Mutational analysis of an antibody Fv against a sigma 54 modulation protein

The target was the sigma 54 modulation protein / S30EA ribosomal protein from Nitrobacteraceae.

Target sequence: MQIAPEITFEGSESSDAARSQILSEIERLETHHHRITGCRVKVIAPSHKHRHGVGFQVHIWLTMPPHENIVVNQSGTNDVRHEHAQVAIKDAFAALRRQVDSLAA

Starting Fv, with each chain numbered sequentially: VH: QVQLVQSGAEVKKPGASVKVSCKASGYTFTIFNINWMRQAPGQGLEWMGWISPHDGETTYADKFQGRVTFTLDTSISTAYMELSRLRSDDTAVYYCARGRGVGNNGGFDKWGQGTLVTVSS VL: DVVMTQSPLSLPVTLGQPASISCRSSQSLDDDFFGSFLHWYLQKPGQSPQLLIYLASNRQWGVPDRFSGSGSGTDFTLKISRVEAEDVGVYYCMQSRQAPYTFGQGTKLEIK

Folding the sequences together gives this model.
């Protein structure tokens, strides 16, 4: 990856465990997809201000030239498993990987 | 290659229902939401709502709430839109389109060819 | 609902010259992470719409680089640096910041 991943947390302090999990997911993705040049990830903690969901939200913006920006906007609606950051992160990267793999095919 | 192929044109009387199909090929159907739009003759585009093939979740534009139903048959990678209690002002070309990326916030990168629905007495 | 207003509604352009289309929203379309939830489509005569620009400024794969998008907040612009014959059609902006997703009225581009 030409640019170091950008990982941010909103509504909570950053977590060493969550950051390590995200970096591991990115490393796994890069092992199979050599064109990846950038990755931005934002983890949003649940709050009373969010009216559509009760769980963590995970946003991903992946840069994979020449022409693809691949985005995940996981809103956290109706999935109680997303009360846990670890699960929300895992599911967002699973969705990202499915998209990236479909482009490589 | 990615394709969305819709069912053929239909002519209906007021009060009837119509069901338009949208068959996807060339990608994994369960990844991307299917959005439905319509375009009255000579007019602009109107969004009707979306359905997630992943979990069946739907959102309907308020204007169509109670008259439109989105369904899926994942075994044949097909989405359906059913509009009931048709009126003459429902005459339009109906489009399905897939969302770009997960969530609907990246626009619609592939569109079906459109299905003309004519509602006349 | 977020109201999307395009100008001009009719845009006659000389072949090879630049063109510019404006889109204004009644509310901010900005997001701290994704940029702006504003997209541009071209509907060529007799065809389905096709995506040109997503998230205000990102060119969809396969779209010529003479197309560019810019803007933020409530004001957005699509530019064509040199208009070609195949660019004829109706251009729509669309917001996806909040449901219902809404389109501008369309701008009909034609060669004069």
């Amino acid at each position: 990856m030409q640019i170091a991943p950008e990982i941010t947390f909103e509504g909570s302090e950053s977590s060493d465990a969550a950051r390590s999990q995200i970096l591991s997911e990115i490393e796994r993705l890069e092992t199979h997809h050599h064109r990846i040049t950038g990755c931005r990830v934002k983890v949003i903690a649940p709050s009373h201000k969010h009216r559509h969901g009760v769980g963590f939200q995970v946003h991903i913006w992946l840069t994979m030239p020449p022409h693809e920006n691949i985005v995940v906007n996981q809103s956290g609606t109706n999935d109680v498993r997303h009360e846990h950051a670890q699960v929300a992160i895992k599911d967002a990267f699973a969705a990202l990987r499915r998209q990236v793999d479909s482009l490589a095919a | 290659q990615v394709q969305l192929v819709q069912s053929g044109a239909e002519v209906k009387k007021p009060g009837a229902s119509v069901k338009v199909s949208c068959k996807a090929s060339g990608y994994t159907f369960t990844i991307f939401n299917i959005n439905w739009m319509r375009q009255a003759p000579g007019q602009g585009l109107e969004w009707m709502g979306w359905i997630s093939p992943h979990d069946g979740e739907t959102t309907y534009a308020d204007k169509f709430q109670g008259r439109v139903t989105f369904t899926l048959d994942t075994s044949i990678s097909t989405a359906y839109m059913e509009l009931s209690r048709l009126r003459s002002d429902d005459t339009a070309v109906y489009y399905c389109a897939r969302g770009r990326g997960v969530g609907n916030n990246g626009g619609f990168d592939k569109w079906g060819q459109g299905t003309l629905v004519t509602v006349s007495s | 609902d977020v109201v999307m207003t395009q100008s001009p509604l009719s845009l006659p352009v000389t072949l090879g010259q630049p063109a510019s289309i404006s889109c204004r929203s009644s509310q901010s379309l900005d997001d701290d992470f994704f940029g702006s939830f504003l997209h541009w489509y071209l509907q060529k005569p007799g065809q389905s719409p096709q995506l040109l620009i997503y998230l205000a400024s990102n060119r969809q794969w396969g779209v010529p680089d003479r197309f560019s998008g810019s803007g933020s907040g409530t004001d957005f612009t699509l530019k064509i640096s040199r208009v070609e014959a195949e660019d004829v059609g109706v251009y729509y902006c669309m917001q996806s910041r909040q449901a219902p997703y809404t389109f501008g009225q369309g701008t009909k581009l034609e060669i004069k």

No binding was measured; all structures and effects described here are computed predictions.

The first variant changed light phenylalanine 37 to serine, replacing a CDR-L1 ring that only grazed target Asn73. When it was modeled, the complex was greatly destabilized, and the starting design remained the running best. No reliable binding pose emerged. So marginal a contact did not explain the loss, although the ring may have supported the surrounding loops.

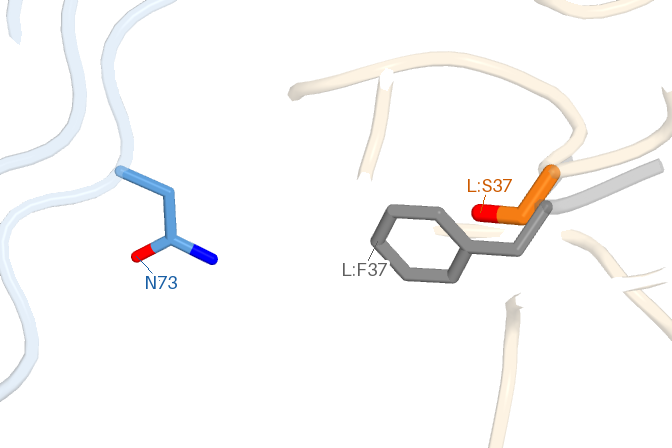
Light phenylalanine 37 to serine beside target Asn73, with the old side chain gray, the new one orange and target residues blue. Here and below, any dashes link polar atoms that lie close in one sampled model; some don't hold up in repeat predictions, and the text doesn't count them.

The next variant combined heavy arginine 100 to serine and glycine 101 to arginine in CDR-H3 with light phenylalanine 34 to leucine in CDR-L1 and asparagine 58 to glutamine in CDR-L2. Heavy Arg100 had formed a salt bridge with target Glu68 and a hydrogen bond to the Asn69 backbone, while light Phe34 lay against target His59, Trp61, Val71 and Asn73. The other two made only faint contact. Carrying these mutations, the binder was predicted to attach far less firmly, and they were dropped. It could not be placed with confidence, and no single mutation could be blamed.

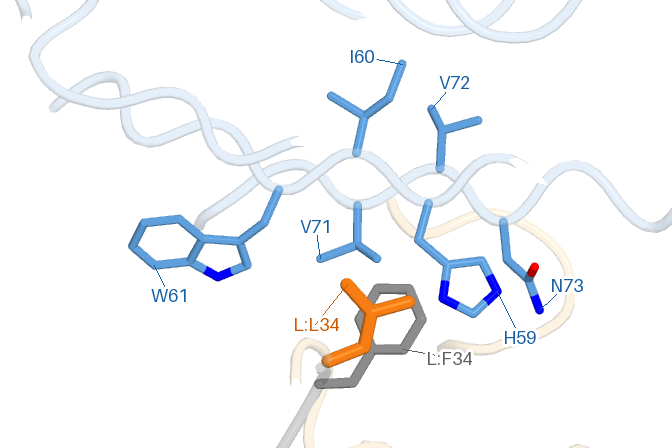
Light phenylalanine 34 to leucine among target His59, Trp61, Val71 and Asn73.

Another variant joined heavy glutamate 57 to arginine and arginine 100 to threonine with light arginine 59 to leucine and tryptophan 61 to histidine. Heavy Arg100 had held target Glu68 and Asn69, and heavy Glu57 in CDR-H2 had skimmed target Asn78. In CDR-L2, light Trp61 rested on target His67, while light Arg59 had no steady contact. The set severely hurt predicted binding and was not kept. Without a dependable pose, the effects of the several charge changes and the smaller ring remained unclear.

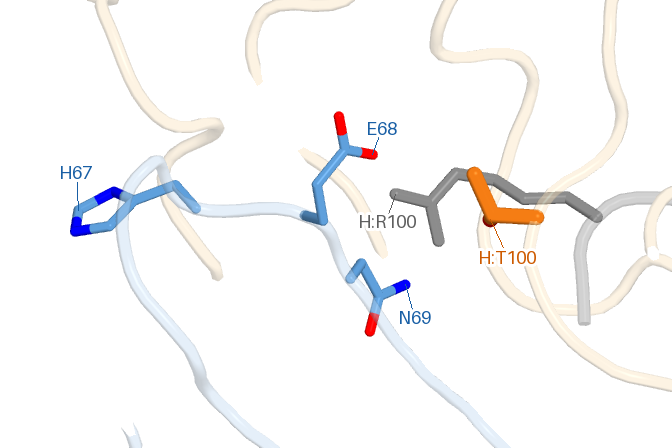
Heavy arginine 100 to threonine near target His67, Glu68 and Asn69.

Heavy valine 102 to isoleucine enlarged a CDR-H3 residue that made backbone hydrogen bonds with target Val71 and Asn73 and touched Val72 and Gln99. The predicted verdict for binding was essentially no change, so the running best stood. Heavy Ile102 contacted target Ala95, and the earlier contacts were not seen in this model. Both side chains are hydrophobic and beta-branched, which probably made the exchange tolerable.

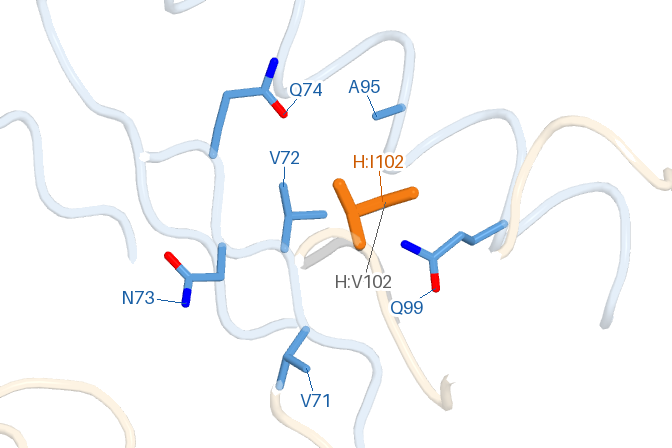
Heavy valine 102 to isoleucine with target Val71 through Gln74, Ala95 and Gln99.

Light phenylalanine 33 to tyrosine added a hydroxyl to a CDR-L1 ring. The phenylalanine had nestled against two target strands, at Arg40, Val41 and Lys42 and at His59, Ile60 and Trp61, with a backbone hydrogen bond to Arg40. The prediction placed this variant far below the running best. No credible pose remained, suggesting that the site lacked either room or a hydrogen-bonding partner for the hydroxyl.

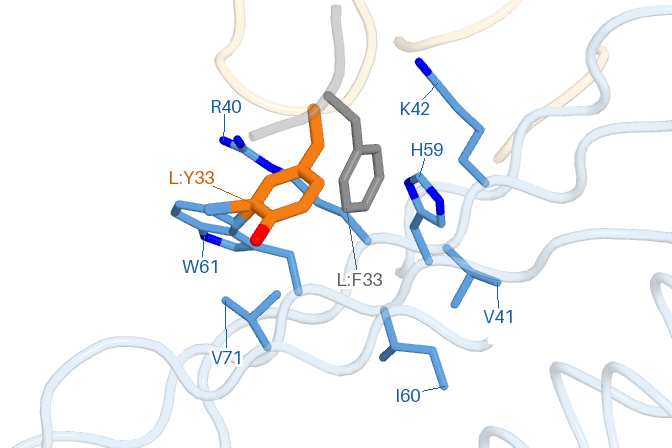
Light phenylalanine 33 to tyrosine against target Arg40 through Lys42 and His59 through Trp61.

Heavy arginine 100 to asparagine, glycine 101 to serine and asparagine 105 to leucine were tested with light alanine 56 to leucine. Besides the bonds from heavy Arg100 to target Glu68 and Asn69, heavy Gly101 had brushed target Val71 and Gln99, and heavy Asn105 had hydrogen-bonded to target Asn73. Light Ala56 in CDR-L2 had no regular partner. The result was a large loss of predicted affinity, and the set was discarded. No clear pose was obtained; disruption of CDR-H3 was a plausible cause but was not isolated.

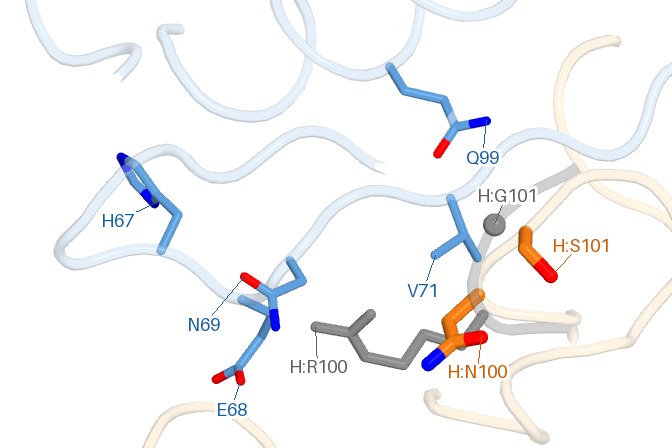
Heavy arginine 100 to asparagine and glycine 101 to serine near target Glu68, Asn69, Val71 and Gln99.

Light tryptophan 61 to histidine was then made alone, shrinking the ring that rested on target His67. When it was modeled, the complex was largely unaffected, and tryptophan was retained. The histidine made only glancing contact with target Pro66 and Glu68. The large ring therefore seemed to add little, and this mutation alone was unlikely to explain the loss in the earlier combination.

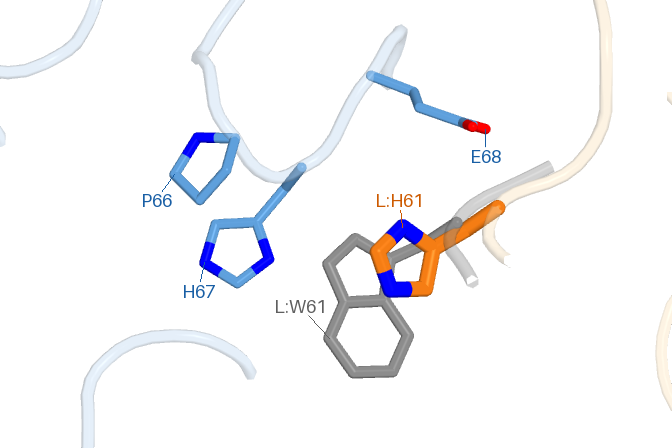
Light tryptophan 61 to histidine beside target Pro66, His67 and Glu68.

Heavy isoleucine 31 to aspartate put a negative charge in CDR-H1, where the isoleucine had leaned on Arg98 and Gln99 of a target helix. With this mutation, the binder was predicted to attach more firmly, and it became the running best. Heavy Asp31 stayed against target Arg98 and formed a salt bridge with it. A carboxylate probably suited this position because it complemented the arginine's charge, as a hydrocarbon side chain could not.

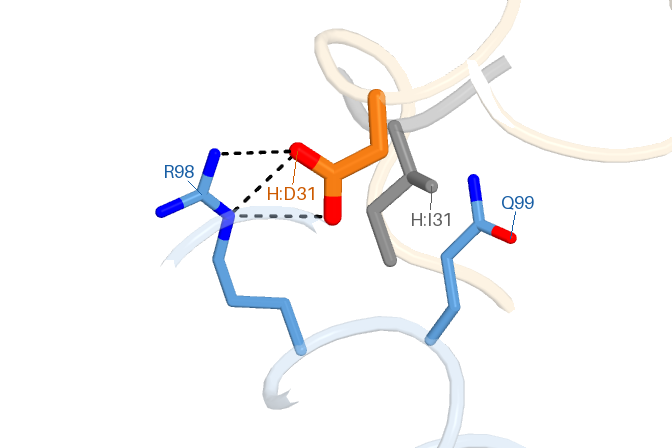
Heavy isoleucine 31 to aspartate facing target Arg98 and Gln99.

On that background, the heavy chain received histidine 54 to lysine in CDR-H2, and arginine 98 to histidine, valine 102 to isoleucine and asparagine 104 to isoleucine in CDR-H3. Only Val102 had engaged the target steadily, through its backbone bonds and contacts with target Val72, Ala95 and Gln99. The combination helped predicted binding and was carried forward. Heavy Lys54 hydrogen-bonded to target Gln74, heavy Ile104 covered target Val71 and Asn73, and heavy Thr28 now met target Arg98. Heavy Ile102 kept the backbone bonds, whereas heavy His98 had no steady contact. The broader interface probably accounted for the gain, though no one mutation could be credited.

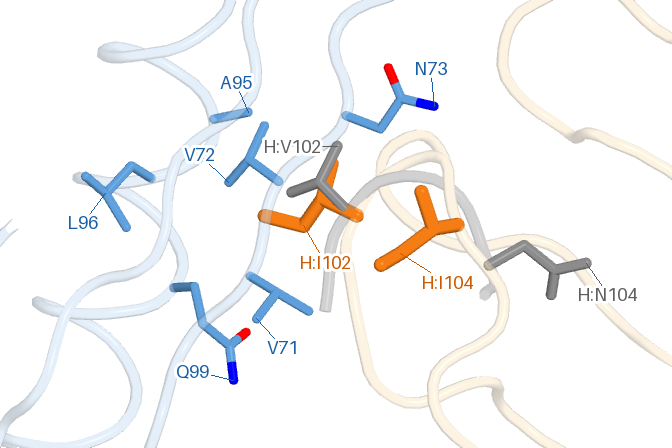
Heavy valine 102 to isoleucine and asparagine 104 to isoleucine with target Val71 through Asn73, Ala95 and Gln99.

Heavy aspartate 31 to isoleucine restored the starting residue in place of the one paired with target Arg98. The computed verdict for binding was severe impairment, and aspartate stayed. The isoleucine scarcely reached the arginine, and the binder shifted, separating heavy Thr28, Lys54 and Glu57 from target Arg98, Gln74 and Asn78, respectively. The salt bridge thus appeared to position neighboring parts of the heavy chain as well.

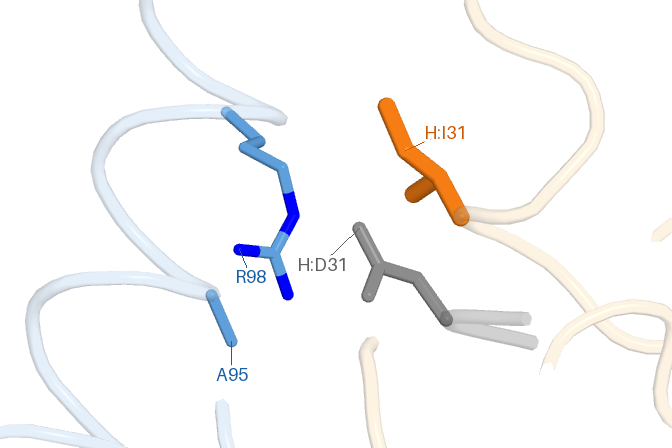
Heavy aspartate 31 to isoleucine near target Ala95 and Arg98.

Light phenylalanine 33 to glutamate substituted an acid for the ring spanning the target strands around Val41 and Ile60. In the prediction it fell far below the running best, with no trustworthy pose. Although target Arg40 and Lys42 offered positive charge nearby, a carboxylate apparently could not replace the broad nonpolar face of the ring.

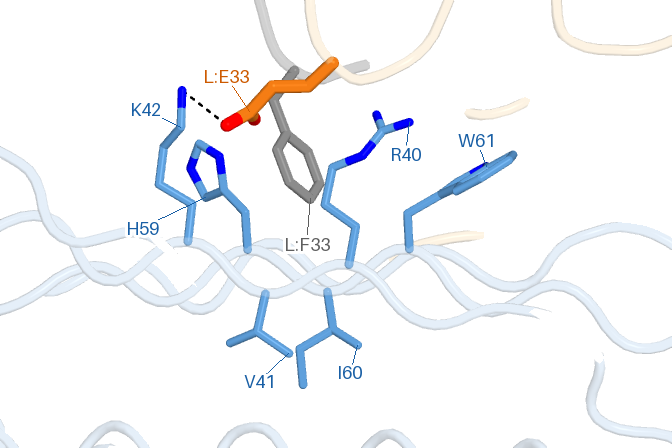
Light phenylalanine 33 to glutamate against target Arg40 through Lys42 and His59 through Trp61.

Heavy glycine 101 to lysine was combined with light tyrosine 54 to glutamine, leucine 55 to glutamate and tryptophan 61 to valine. The glycine had just reached target Val71, and the framework tyrosine had hydrogen-bonded to and lain against target Asn69. In CDR-L2, light Leu55 had touched target Trp61, and light Trp61 had touched target His67. Predicted affinity dropped sharply, and none of the mutations was kept. The pose was unresolved. Crowding at the glycine position and lost light-chain packing were both possible causes.

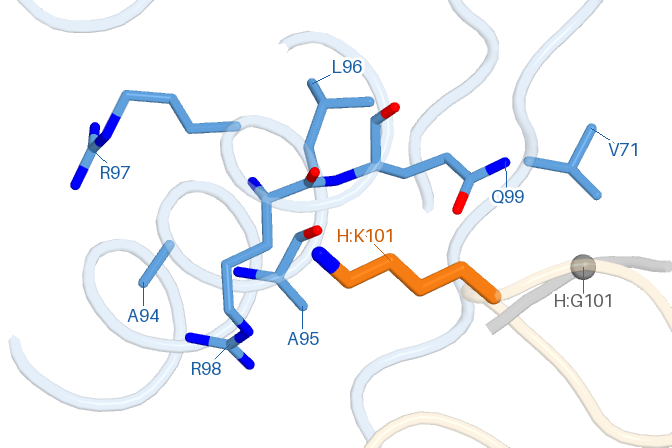
Heavy glycine 101 to lysine, laid onto the earlier design's pose, with target Val71 and Ala94 through Gln99.

Heavy glycine 106 to valine added a side chain at a CDR-H3 position with no consistent target contact. The modeled complex was stabilized, and this variant became the running best. Heavy Val106 settled against target Val71, and heavy Ile102 gained contact with target Gln99. Meanwhile heavy Arg100 lost its salt bridge to target Glu68, and light Phe34 lost contact with target Asn73. The new hydrophobic packing appeared to outweigh those losses.

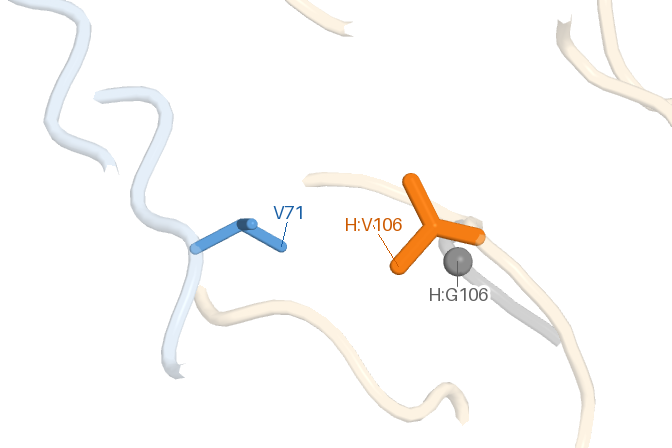
Heavy glycine 106 to valine beside target Val71.

Heavy glycine 101 to valine made the same substitution earlier in the loop, where the glycine had grazed target Val71. This binder was expected to attach far less firmly, and glycine was retained. Heavy Val101 contacted target Val71, Val72 and Asn73, but heavy Val106 lost its hold on Val71. The two heavy-chain valines may have competed for one surface, or the loop may have needed the backbone freedom of glycine.

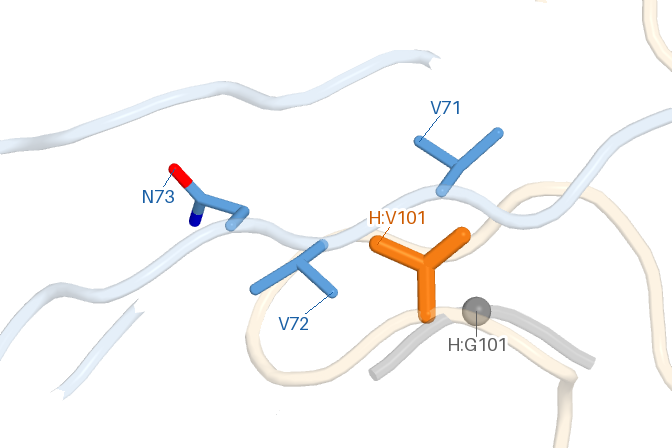
Heavy glycine 101 to valine with target Val71, Val72 and Asn73.

Light tryptophan 61 to lysine placed a flexible, positive side chain where the ring now lay on target Pro66. It made little difference to predicted binding, and the running best stood. The lysine lay against target Glu68 without forming a salt bridge. Together with the histidine result, this suggested a tolerant position.

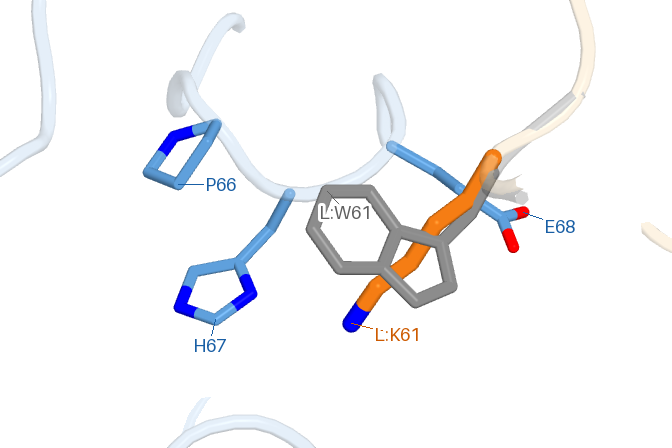
Light tryptophan 61 to lysine near target Pro66, His67 and Glu68.

Light phenylalanine 34 to serine removed the CDR-L1 ring that covered target His59, Trp61 and Val71. The predicted verdict was a major impairment of binding, so phenylalanine was kept. No reliable arrangement of the complex was found. A small polar side chain presumably left this aromatic and hydrophobic patch uncovered, which also made the leucine at this position a possible contributor to the earlier combined loss.

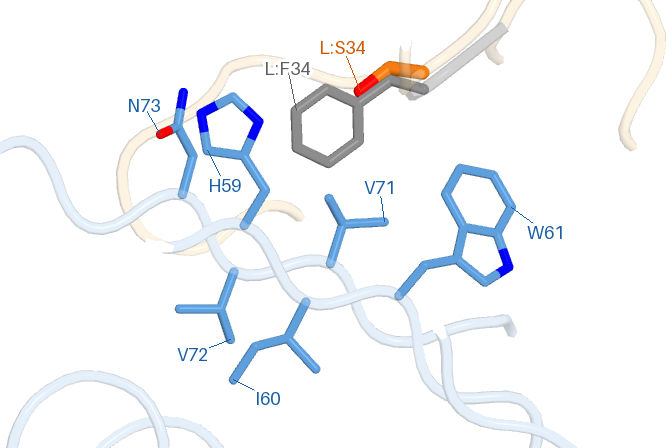
Light phenylalanine 34 to serine among target His59 through Trp61 and Val71 through Asn73.

Light tyrosine 54 to isoleucine replaced the framework residue that both pressed against target Asn69 and hydrogen-bonded to it. The computation placed the variant below the running best. The isoleucine had no lasting target contact, and heavy Phe32 also parted from target Gln99. Tyrosine probably supplied a reach and a polar tip that the shorter aliphatic side chain lacked.

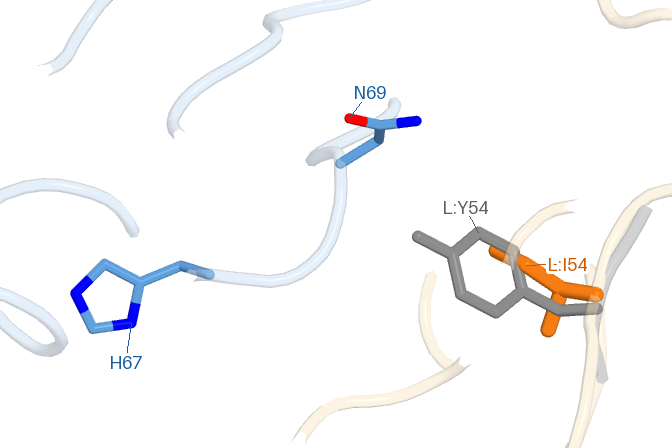
Light tyrosine 54 to isoleucine near target His67 and Asn69.

Heavy glycine 103 to asparagine altered a CDR-H3 residue whose backbone hydrogen-bonded to target Asn73. Predicted affinity stayed near parity, and the mutation was not adopted. The asparagine only brushed target Asn73 and Gln74. Heavy Asp55 lost its hydrogen bond to target Asn78, and light Asp32 lost both a salt bridge with target Lys42 and an unfavorable approach to target Glu10. These changes may have roughly offset one another.

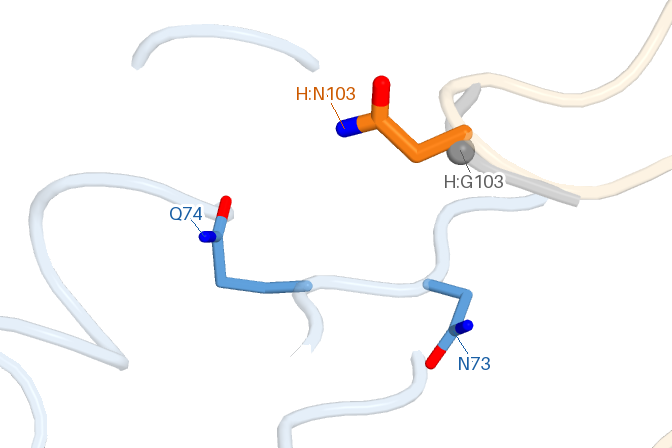
Heavy glycine 103 to asparagine beside target Asn73 and Gln74.

The best design overall was the variant that introduced heavy Val106, and its predicted binding ranked far above that of the start. It carried heavy Asp31, Lys54, His98, Ile102, Ile104 and Val106 with an unchanged light chain, and its interface was modeled with confidence.

Final sequence: VH: QVQLVQSGAEVKKPGASVKVSCKASGYTFTDFNINWMRQAPGQGLEWMGWISPKDGETTYADKFQGRVTFTLDTSISTAYMELSRLRSDDTAVYYCAHGRGIGINVGFDKWGQGTLVTVSS VL: DVVMTQSPLSLPVTLGQPASISCRSSQSLDDDFFGSFLHWYLQKPGQSPQLLIYLASNRQWGVPDRFSGSGSGTDFTLKISRVEAEDVGVYYCMQSRQAPYTFGQGTKLEIK

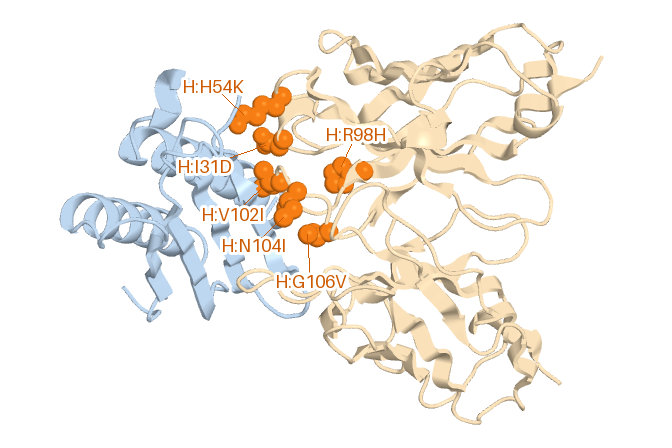
The whole final complex, with the target pale blue, the binder pale orange and side chains that differ from the start as orange spheres.

Taken together, the predictions favored a binder that covered the target's strands with nonpolar side chains and met nearby polar residues with complementary groups. They favored phenylalanine at light 33, across the strands bearing target Val41 and Ile60, and at light 34, over target His59, Trp61 and Val71. Tyrosine was preferred at light 54 to reach target Asn69, and phenylalanine at light 37 despite its slight contact. In the heavy chain, they favored aspartate at 31 opposite target Arg98 and valine at 106 against target Val71. Valine or isoleucine served at heavy 102, where the backbone paired with target Val71 and Asn73 in the best design. Heavy Lys54 and Ile104 added contacts but were supported only as part of a group.

The predictions argued against tyrosine or glutamate at light 33, serine at light 34 or 37, isoleucine at light 54 or heavy 31, and added bulk at heavy Gly101. Every variant that replaced heavy Arg100 also fared poorly, although each carried other mutations and the best design lacked its salt bridge. Light 61 accepted histidine or lysine and heavy 103 accepted asparagine, all without a predicted gain.